# A nanobody interface on an HTH cro/C1-type domain

The surface covered by this nanobody combines two exposed tyrosines, a rim of charged side chains and stretches of accessible loop backbone. It belongs to an HTH cro/C1-type domain-containing protein from an unclassified Tsarbombavirus. No binding measurements enter this account; every structure and effect is predicted.

Target sequence: MTNKKTTKSTATPKRMKKYRMDKGFTIYTLAERLGVDESSVCNWENGQKYPRRGNLMALEDTLGVSYRELFEDLTPEEMREIDNRRYKREQA

Starting nanobody: QVQLQESGGGLVQAGGSLRLSCAVSGSSISSYAMDWYRQAPGKQRELVASLRPGFLPDYADSVKGRFTITRDNAKNTVYLQMNSLKPEDTAVYYCHAIDLSLSGGSDGDNYWGQGTQVTVSS

Co-folded model of the target and the binder:
Amino acid sequence: MTNKKTTKSTATPKRMKKYRMDKGFTIYTLAERLGVDESSVCNWENGQKYPRRGNLMALEDTLGVSYRELFEDLTPEEMREIDNRRYKREQA
Amino acid sequence: QVQLQESGGGLVQAGGSLRLSCAVSGSSISSYAMDWYRQAPGKQRELVASLRPGFLPDYADSVKGRFTITRDNAKNTVYLQMNSLKPEDTAVYYCHAIDLSLSGGSDGDNYWGQGTQVTVSS
Repeated sequence: MTNKKTTKSTATPKRMKKYRMDKGFTIYTLAERLGVDESSVCNWENGQKYPRRGNLMALEDTLGVSYRELFEDLTPEEMREIDNRRYKREQA
Repeated sequence: QVQLQESGGGLVQAGGSLRLSCAVSGSSISSYAMDWYRQAPGKQRELVASLRPGFLPDYADSVKGRFTITRDNAKNTVYLQMNSLKPEDTAVYYCHAIDLSLSGGSDGDNYWGQGTQVTVSS
């Protein structure tokens, strides 16, 4: 791939998803807690968009982790672990 | 159209220093979160430094004490000063910006530069 000049990069899944799941929130219950649309939470978790200042601070307070930690990319191992938890739950 | 251009990468010996620059055009950075990411071959991308308006800089443990992020709003530029460089710092370094202004909706647009290569030889 040639990357001559670009101001945008591909969106990638963010560790926010792991931290949300660790706290027991669904996308819906986190969105409700923050007073935002579910699509905003989804977009933040997929790295397509980022919360503005007020929502970012609320997100940090709610999940107990910093901006830098929230927006690290999920590792492939973490993504597989998350998918495996969903698969086991669906089999049960 | 907001654009980010990194510069200042290159080859440096272990123990050396390098300063990266990220020049931003198309918007003032005064209300933006400014980040530096890096990605080494075969490794996952890492968020190494972040600077938000009104907050102290935040650093990954792997670079804390060695790297310093600063901004110059008059030049619309963000810097990453990298001291005591190690071979494991070898990576492409990317500038990333997020509009944190209070105006608009719930989400801010974000922008990436195309990266600058840093190579640290032993």

Residues are numbered sequentially along each chain, not by an antibody scheme. Initially, the binder's CDR3 runs along target Trp44 and Gln48 to Arg52, CDR2 meets target Glu60, Tyr67 and Arg68, and the framework covers target Phe71 to Thr75. Replacements are always in the binder, and each variant is compared with its parent, the best design so far.

## Polar contacts of CDR2 and CDR3

The Asp58→Met variant is predicted to lower affinity. In CDR2, Asp58 packs against target Arg68 and forms a salt bridge with it, whereas the variant cannot be placed reliably on the target. Methionine has no charge, which probably costs it this pairing.

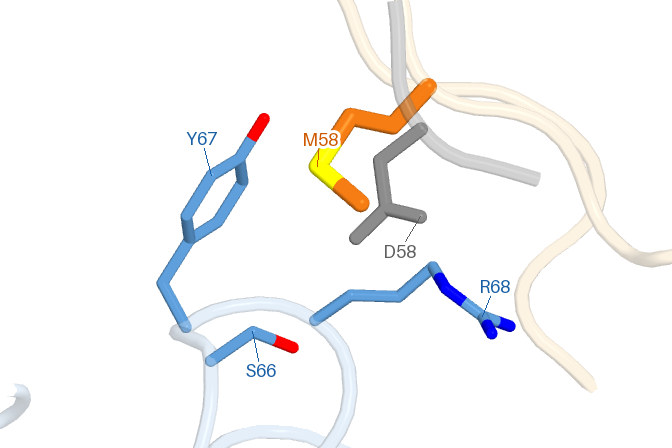
Asp58→Met beside target Ser66, Tyr67 and Arg68, with the old side chain gray, the new one orange and target residues blue. In every panel, a dashed line is a polar contact in that particular model; the text goes by what most predictions agree on, which may be fewer bonds.

With Ser101→Ile and Gly108→Asn in CDR3, the nanobody is expected to bind less well than the parent. Ser101 hydrogen-bonds to target Arg52, and Gly108 pairs backbone to backbone with target Tyr50. The variant's binding geometry is uncertain. A side chain at 108 might disturb the pairing, but the two effects cannot be separated.

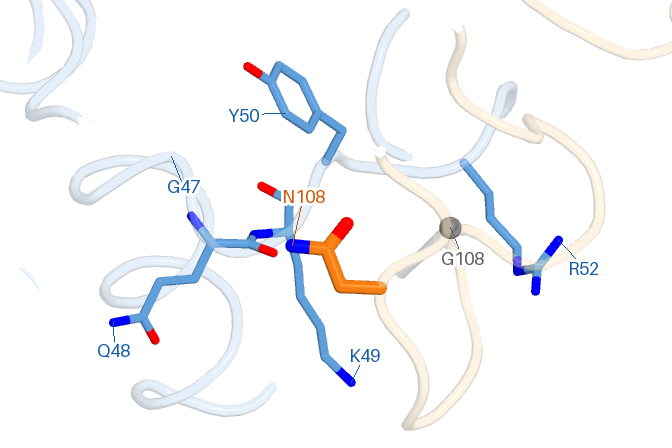
Gly108→Asn, overlaid on the parent's pose, near target Lys49, Tyr50 and Arg52.

For Arg52→Phe, the computed effect on binding is negative. The binder's Arg52, in CDR2, lies against target Leu56 and Tyr67 while forming a salt bridge with target Glu60. No dependable complex emerges with phenylalanine, which can offer packing but no charge, suggesting that the salt bridge matters.

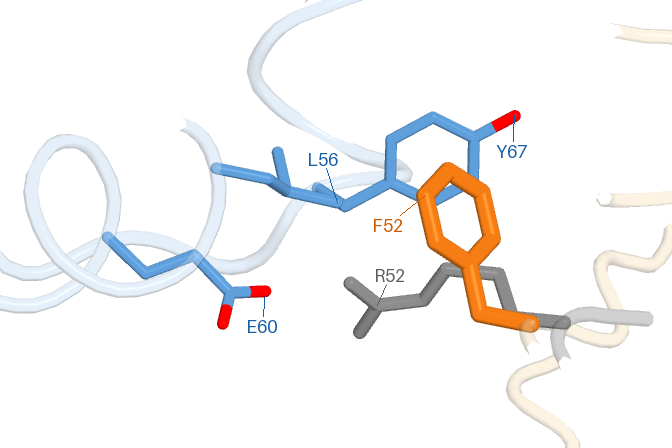
Arg52→Phe among target Leu56, Glu60 and Tyr67.

## Around target Tyr50 and Tyr67

Introducing Ser50→Thr in CDR2 and Asn110→Pro in CDR3 increases predicted affinity, and both are carried forward. Thr50 keeps serine's contact with target Tyr67 and also reaches target Arg68. Pro110 gives up a hydrogen bond to the target Gln48 backbone but still rests on target Tyr50. Elsewhere, binder Leu100 gains a backbone hydrogen bond with target Arg53 and binder Asp109 meets target Lys49, while binder Tyr37 loses its bond to the target Phe71 backbone. Closer packing and a stiffer loop may both contribute.

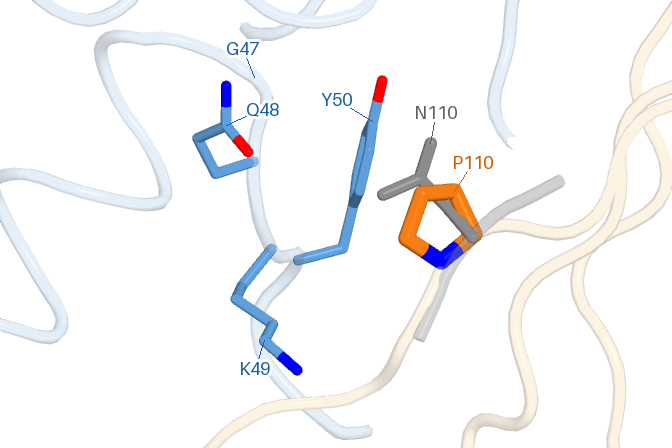
Asn110→Pro beside target Gln48, Lys49 and Tyr50.

The Pro110→Val variant is modelled as strongly affinity-lowering. The parent's proline sits on target Tyr50, while the valine variant finds no reliable position. Since both residues are small and nonpolar, the ring's shape or its restraint of the backbone probably makes the difference.

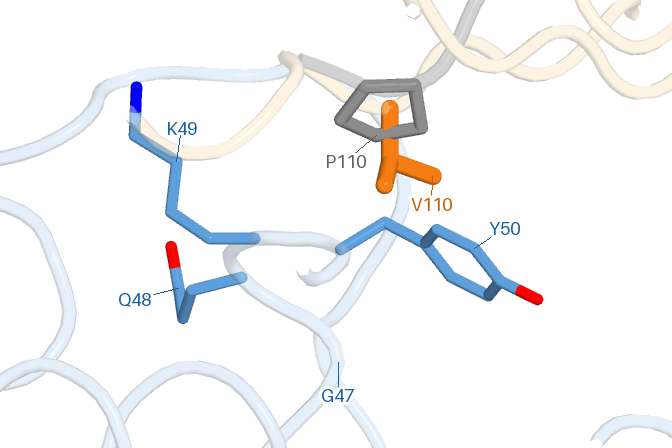
Pro110→Val near target Gln48, Lys49 and Tyr50.

The Ser101→Phe variant is a better predicted binder and becomes the parent. By now Ser101 only brushes target Arg52 and Arg53, and phenylalanine makes no persistent contact. Binder Tyr37 regains its bond to target Phe71, but binder Ser106 and Asp107 lose backbone bonds to target Arg52, and Asp107 no longer packs against target Ser40. These contacts do not readily explain the gain.

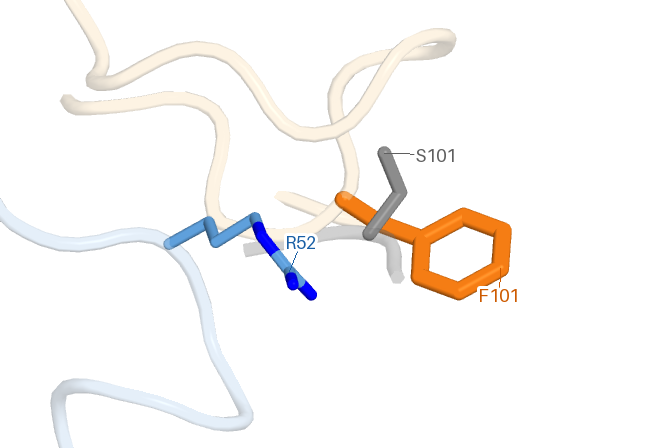
Ser101→Phe near target Arg52.

For Asp107→Glu with Pro110→Lys, the computed outcome is strongly negative. Asp107 hydrogen-bonds to target Ser40 and Trp44 and lies against target Lys49, while Pro110 covers target Tyr50. The variant's pose is unresolved. Glutamate may be too long for this niche, and lysine removes the ring while adding positive charge near target Lys49; either could be responsible.

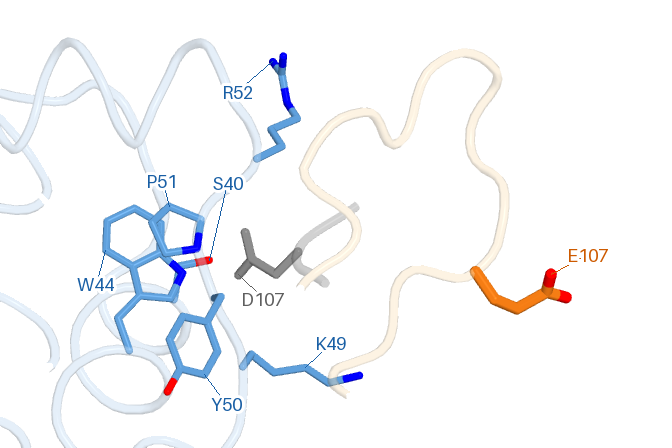
Asp107→Glu, overlaid on the parent's pose, near target Ser40, Trp44 and Lys49.

Introducing Ile98→Val into CDR3 raises predicted affinity, and the replacement is kept. Isoleucine touches both target Tyr50 and Tyr67, whereas the shorter valine touches only Tyr50. Binder Leu100 now reaches target Leu56, and binder Asp107 meets target Tyr50, so the smaller side chain may let the loop settle more closely.

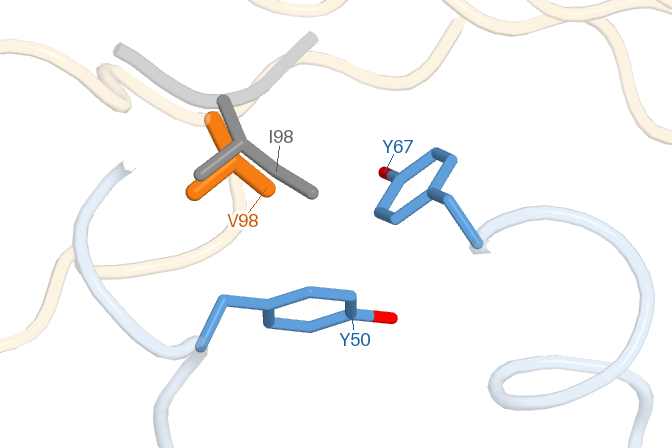
Ile98→Val with target Tyr50 and Tyr67.

The Ser106→Glu variant is predicted to preserve affinity, and the parent stands. Both residues merely graze target Arg52. The added negative charge forms no salt bridge, consistent with a CDR3 position that faces mostly solvent.

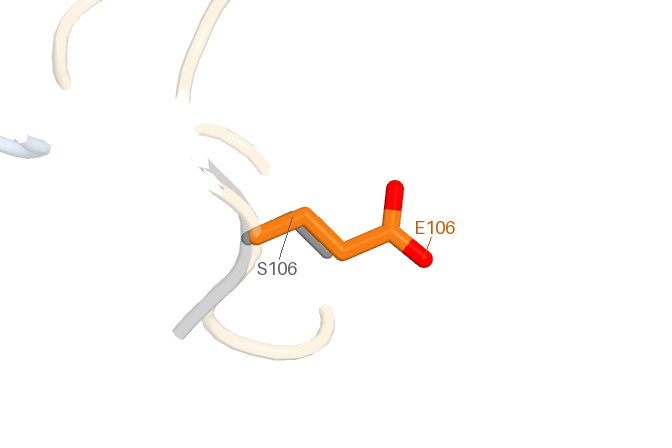
Ser106→Glu, with no target residue near enough to be drawn.

## The CDR2 edge

With Arg52→Tyr and Pro110→Asn, the nanobody is expected to bind far less well than the parent. These replacements remove the arginine that pairs with target Glu60 and the proline on target Tyr50, and the complex cannot be modelled with confidence. The result echoes the earlier losses at both positions, although their shares are unknown.

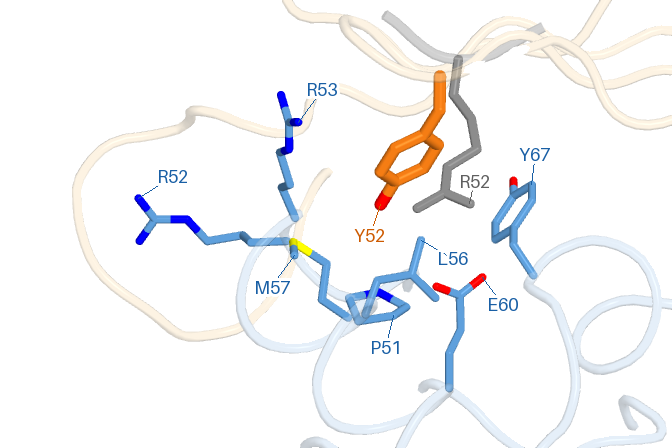
Arg52→Tyr among target Leu56, Met57, Glu60 and Tyr67.

For Asp58→Arg, the computed effect is strongly unfavorable. The salt-bridge partner of target Arg68 becomes a bulky residue of like charge, and no credible pose results. Repulsion would explain why the penalty exceeds that seen with neutral methionine, though the parents differ.

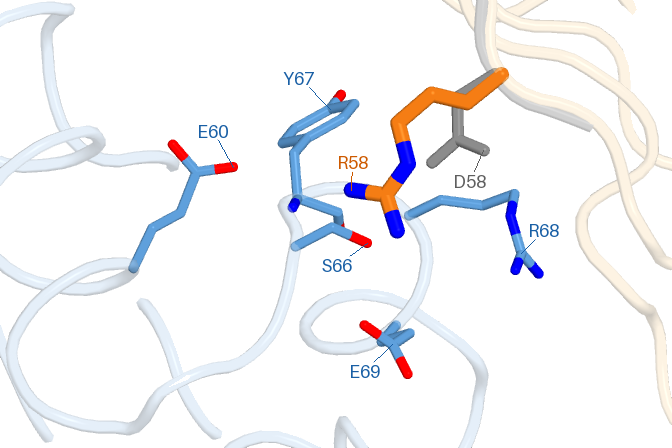
Arg58 replacing Asp58, overlaid on the parent's pose, near target Ser66, Arg68 and Glu69.

Introducing Tyr59→Leu in CDR2 and Leu102→Pro in CDR3 improves predicted affinity, giving a new parent. The backbone hydrogen bond from position 59 to target Arg68 fades to a slight contact. Pro102, however, packs against target Arg52, where leucine had no lasting partner. Binder Pro110 and Trp112 engage target Thr6, while binder Leu100 and Asp107 release target Leu56 and Tyr50, respectively. Proline may help shape the loop, but neither replacement is tested alone.

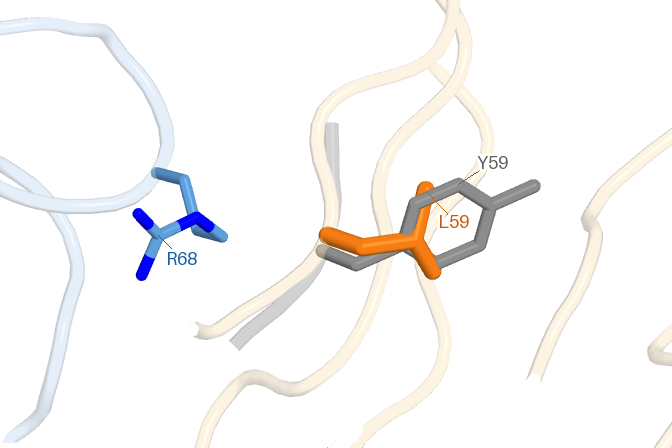
Tyr59→Leu beside target Arg68.

The Phe55→Trp variant leaves predicted affinity about the same and is not adopted. Phe55, in CDR2, has no stable target contact, and the larger ring only skims target Met57 and Glu60. Binder Trp112 loses its hydrogen bond to target Thr6. The extra bulk apparently buries too little surface to help.

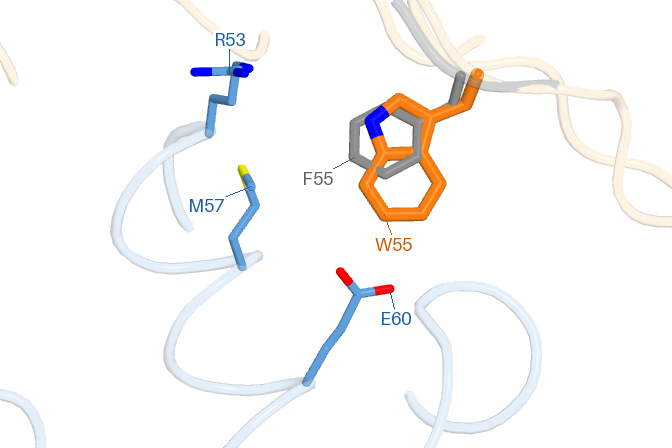
Phe55→Trp near target Arg53, Met57 and Glu60.

## CDR3 and its neighbors

The Leu100→Tyr variant is a weaker predicted binder than the parent. Tyrosine retains leucine's backbone bond and packing with target Arg53 and adds contact with target Leu56, but binder Ala33 loses touch with target Tyr67. The larger ring may gain its contact at the expense of the neighboring fit.

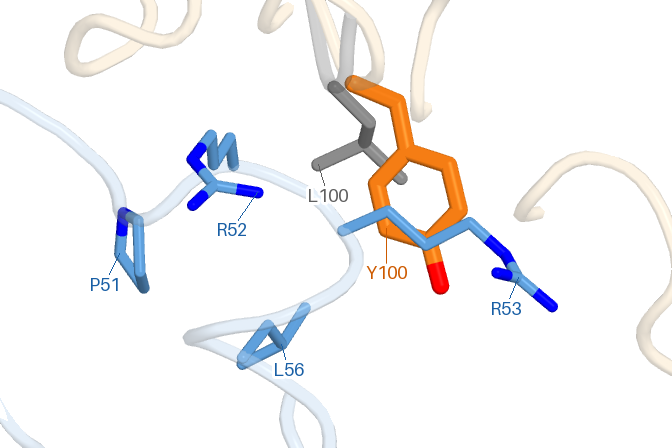
Leu100→Tyr beside target Arg52, Arg53 and Leu56.

For Ala33→Gly in CDR1 with Pro110→Val, the computed outcome is sharply negative. Glycine loses alanine's contact with target Tyr67, and valine lies against target Lys49 in place of proline's partners, target Thr6 and Tyr50. The binder shifts: its Asp35 leaves target Tyr67 and its Arg52 leaves target Leu56. New contacts, from binder Arg52 and Leu100 to target Tyr50 and from binder Phe55 to target Tyr67, do not compensate. Valine was already costly alone, so the role of Gly33 is unclear.

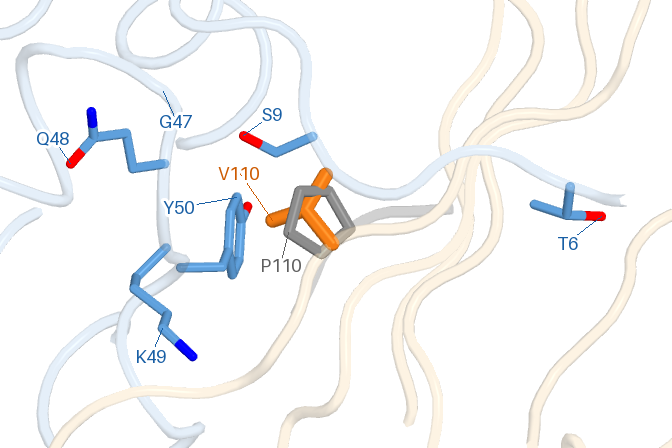
Pro110→Val near target Thr6, Lys49 and Tyr50.

Introducing His96→Trp and Tyr111→Asp into CDR3 greatly decreases predicted affinity. In the parent, His96 packs against target Tyr50, and Tyr111 against target Lys4 and Lys5. The variant has no well-defined placement. Tryptophan may crowd the interface, and aspartate, despite complementing the lysines in charge, lacks a ring to lie along them.

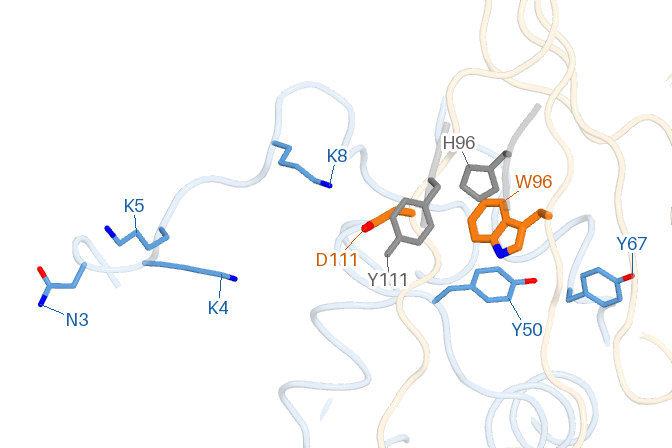
Tyr111→Asp and His96→Trp with target Lys4, Lys5, Tyr50 and Tyr67.

The variant with Asp58→Gln and Gly108→Leu is modelled as strongly affinity-lowering. Asp58 now hydrogen-bonds to target Ser66 as well as pairing with target Arg68, and Gly108 holds the target Tyr50 backbone. The variant again cannot be positioned with confidence. Lost charge and added bulk are both plausible causes.

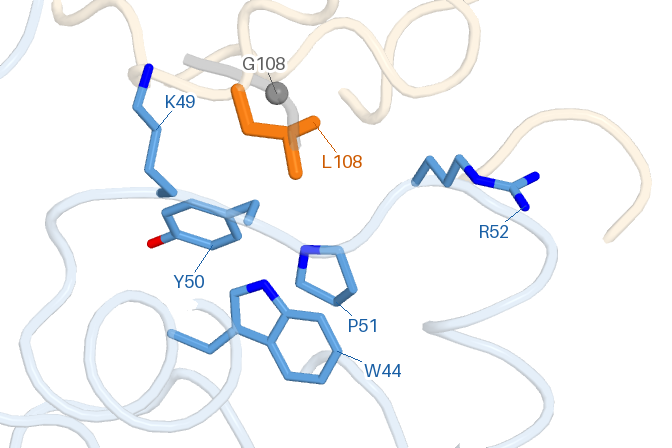
Gly108→Leu, overlaid on the parent's pose, near target Trp44, Lys49 and Tyr50.

## The interface as a whole

The best design carries Ser50→Thr, Tyr59→Leu, Ile98→Val, Ser101→Phe, Leu102→Pro and Asn110→Pro. It is predicted to bind far better than the starting nanobody, and its interface is modelled with confidence.

Final nanobody: QVQLQESGGGLVQAGGSLRLSCAVSGSSISSYAMDWYRQAPGKQRELVATLRPGFLPDLADSVKGRFTITRDNAKNTVYLQMNSLKPEDTAVYYCHAVDLFPSGGSDGDPYWGQGTQVTVSS

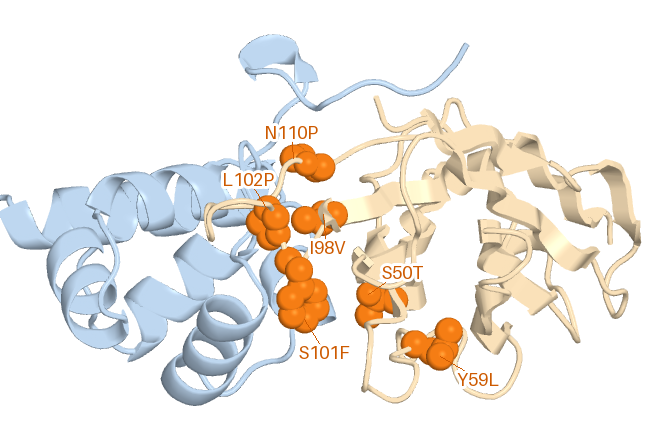
The final complex, with the target pale blue, the binder pale orange and side chains that differ from the start shown as orange spheres.

The predictions favor a binder with complementary charges in CDR2: aspartate at 58 for target Arg68, and arginine at 52 for target Glu60. Against target Tyr50, they favor compact side chains, with valine at 98 and proline at 110. Binder His96, Asp107 and Gly108 are best retained, although they are changed only in pairs. Binder Ala33, Asp35 and Thr50 cover target Tyr67, while Phe101 and Pro102 rest on target Arg53 and Arg52, respectively, in the final model.

The changes to avoid, on these predictions, are neutralizing or reversing the CDR2 charges, replacing Pro110, and enlarging Leu100 to tyrosine. Extra bulk at binder position 55 or negative charge at 106 brings no predicted benefit.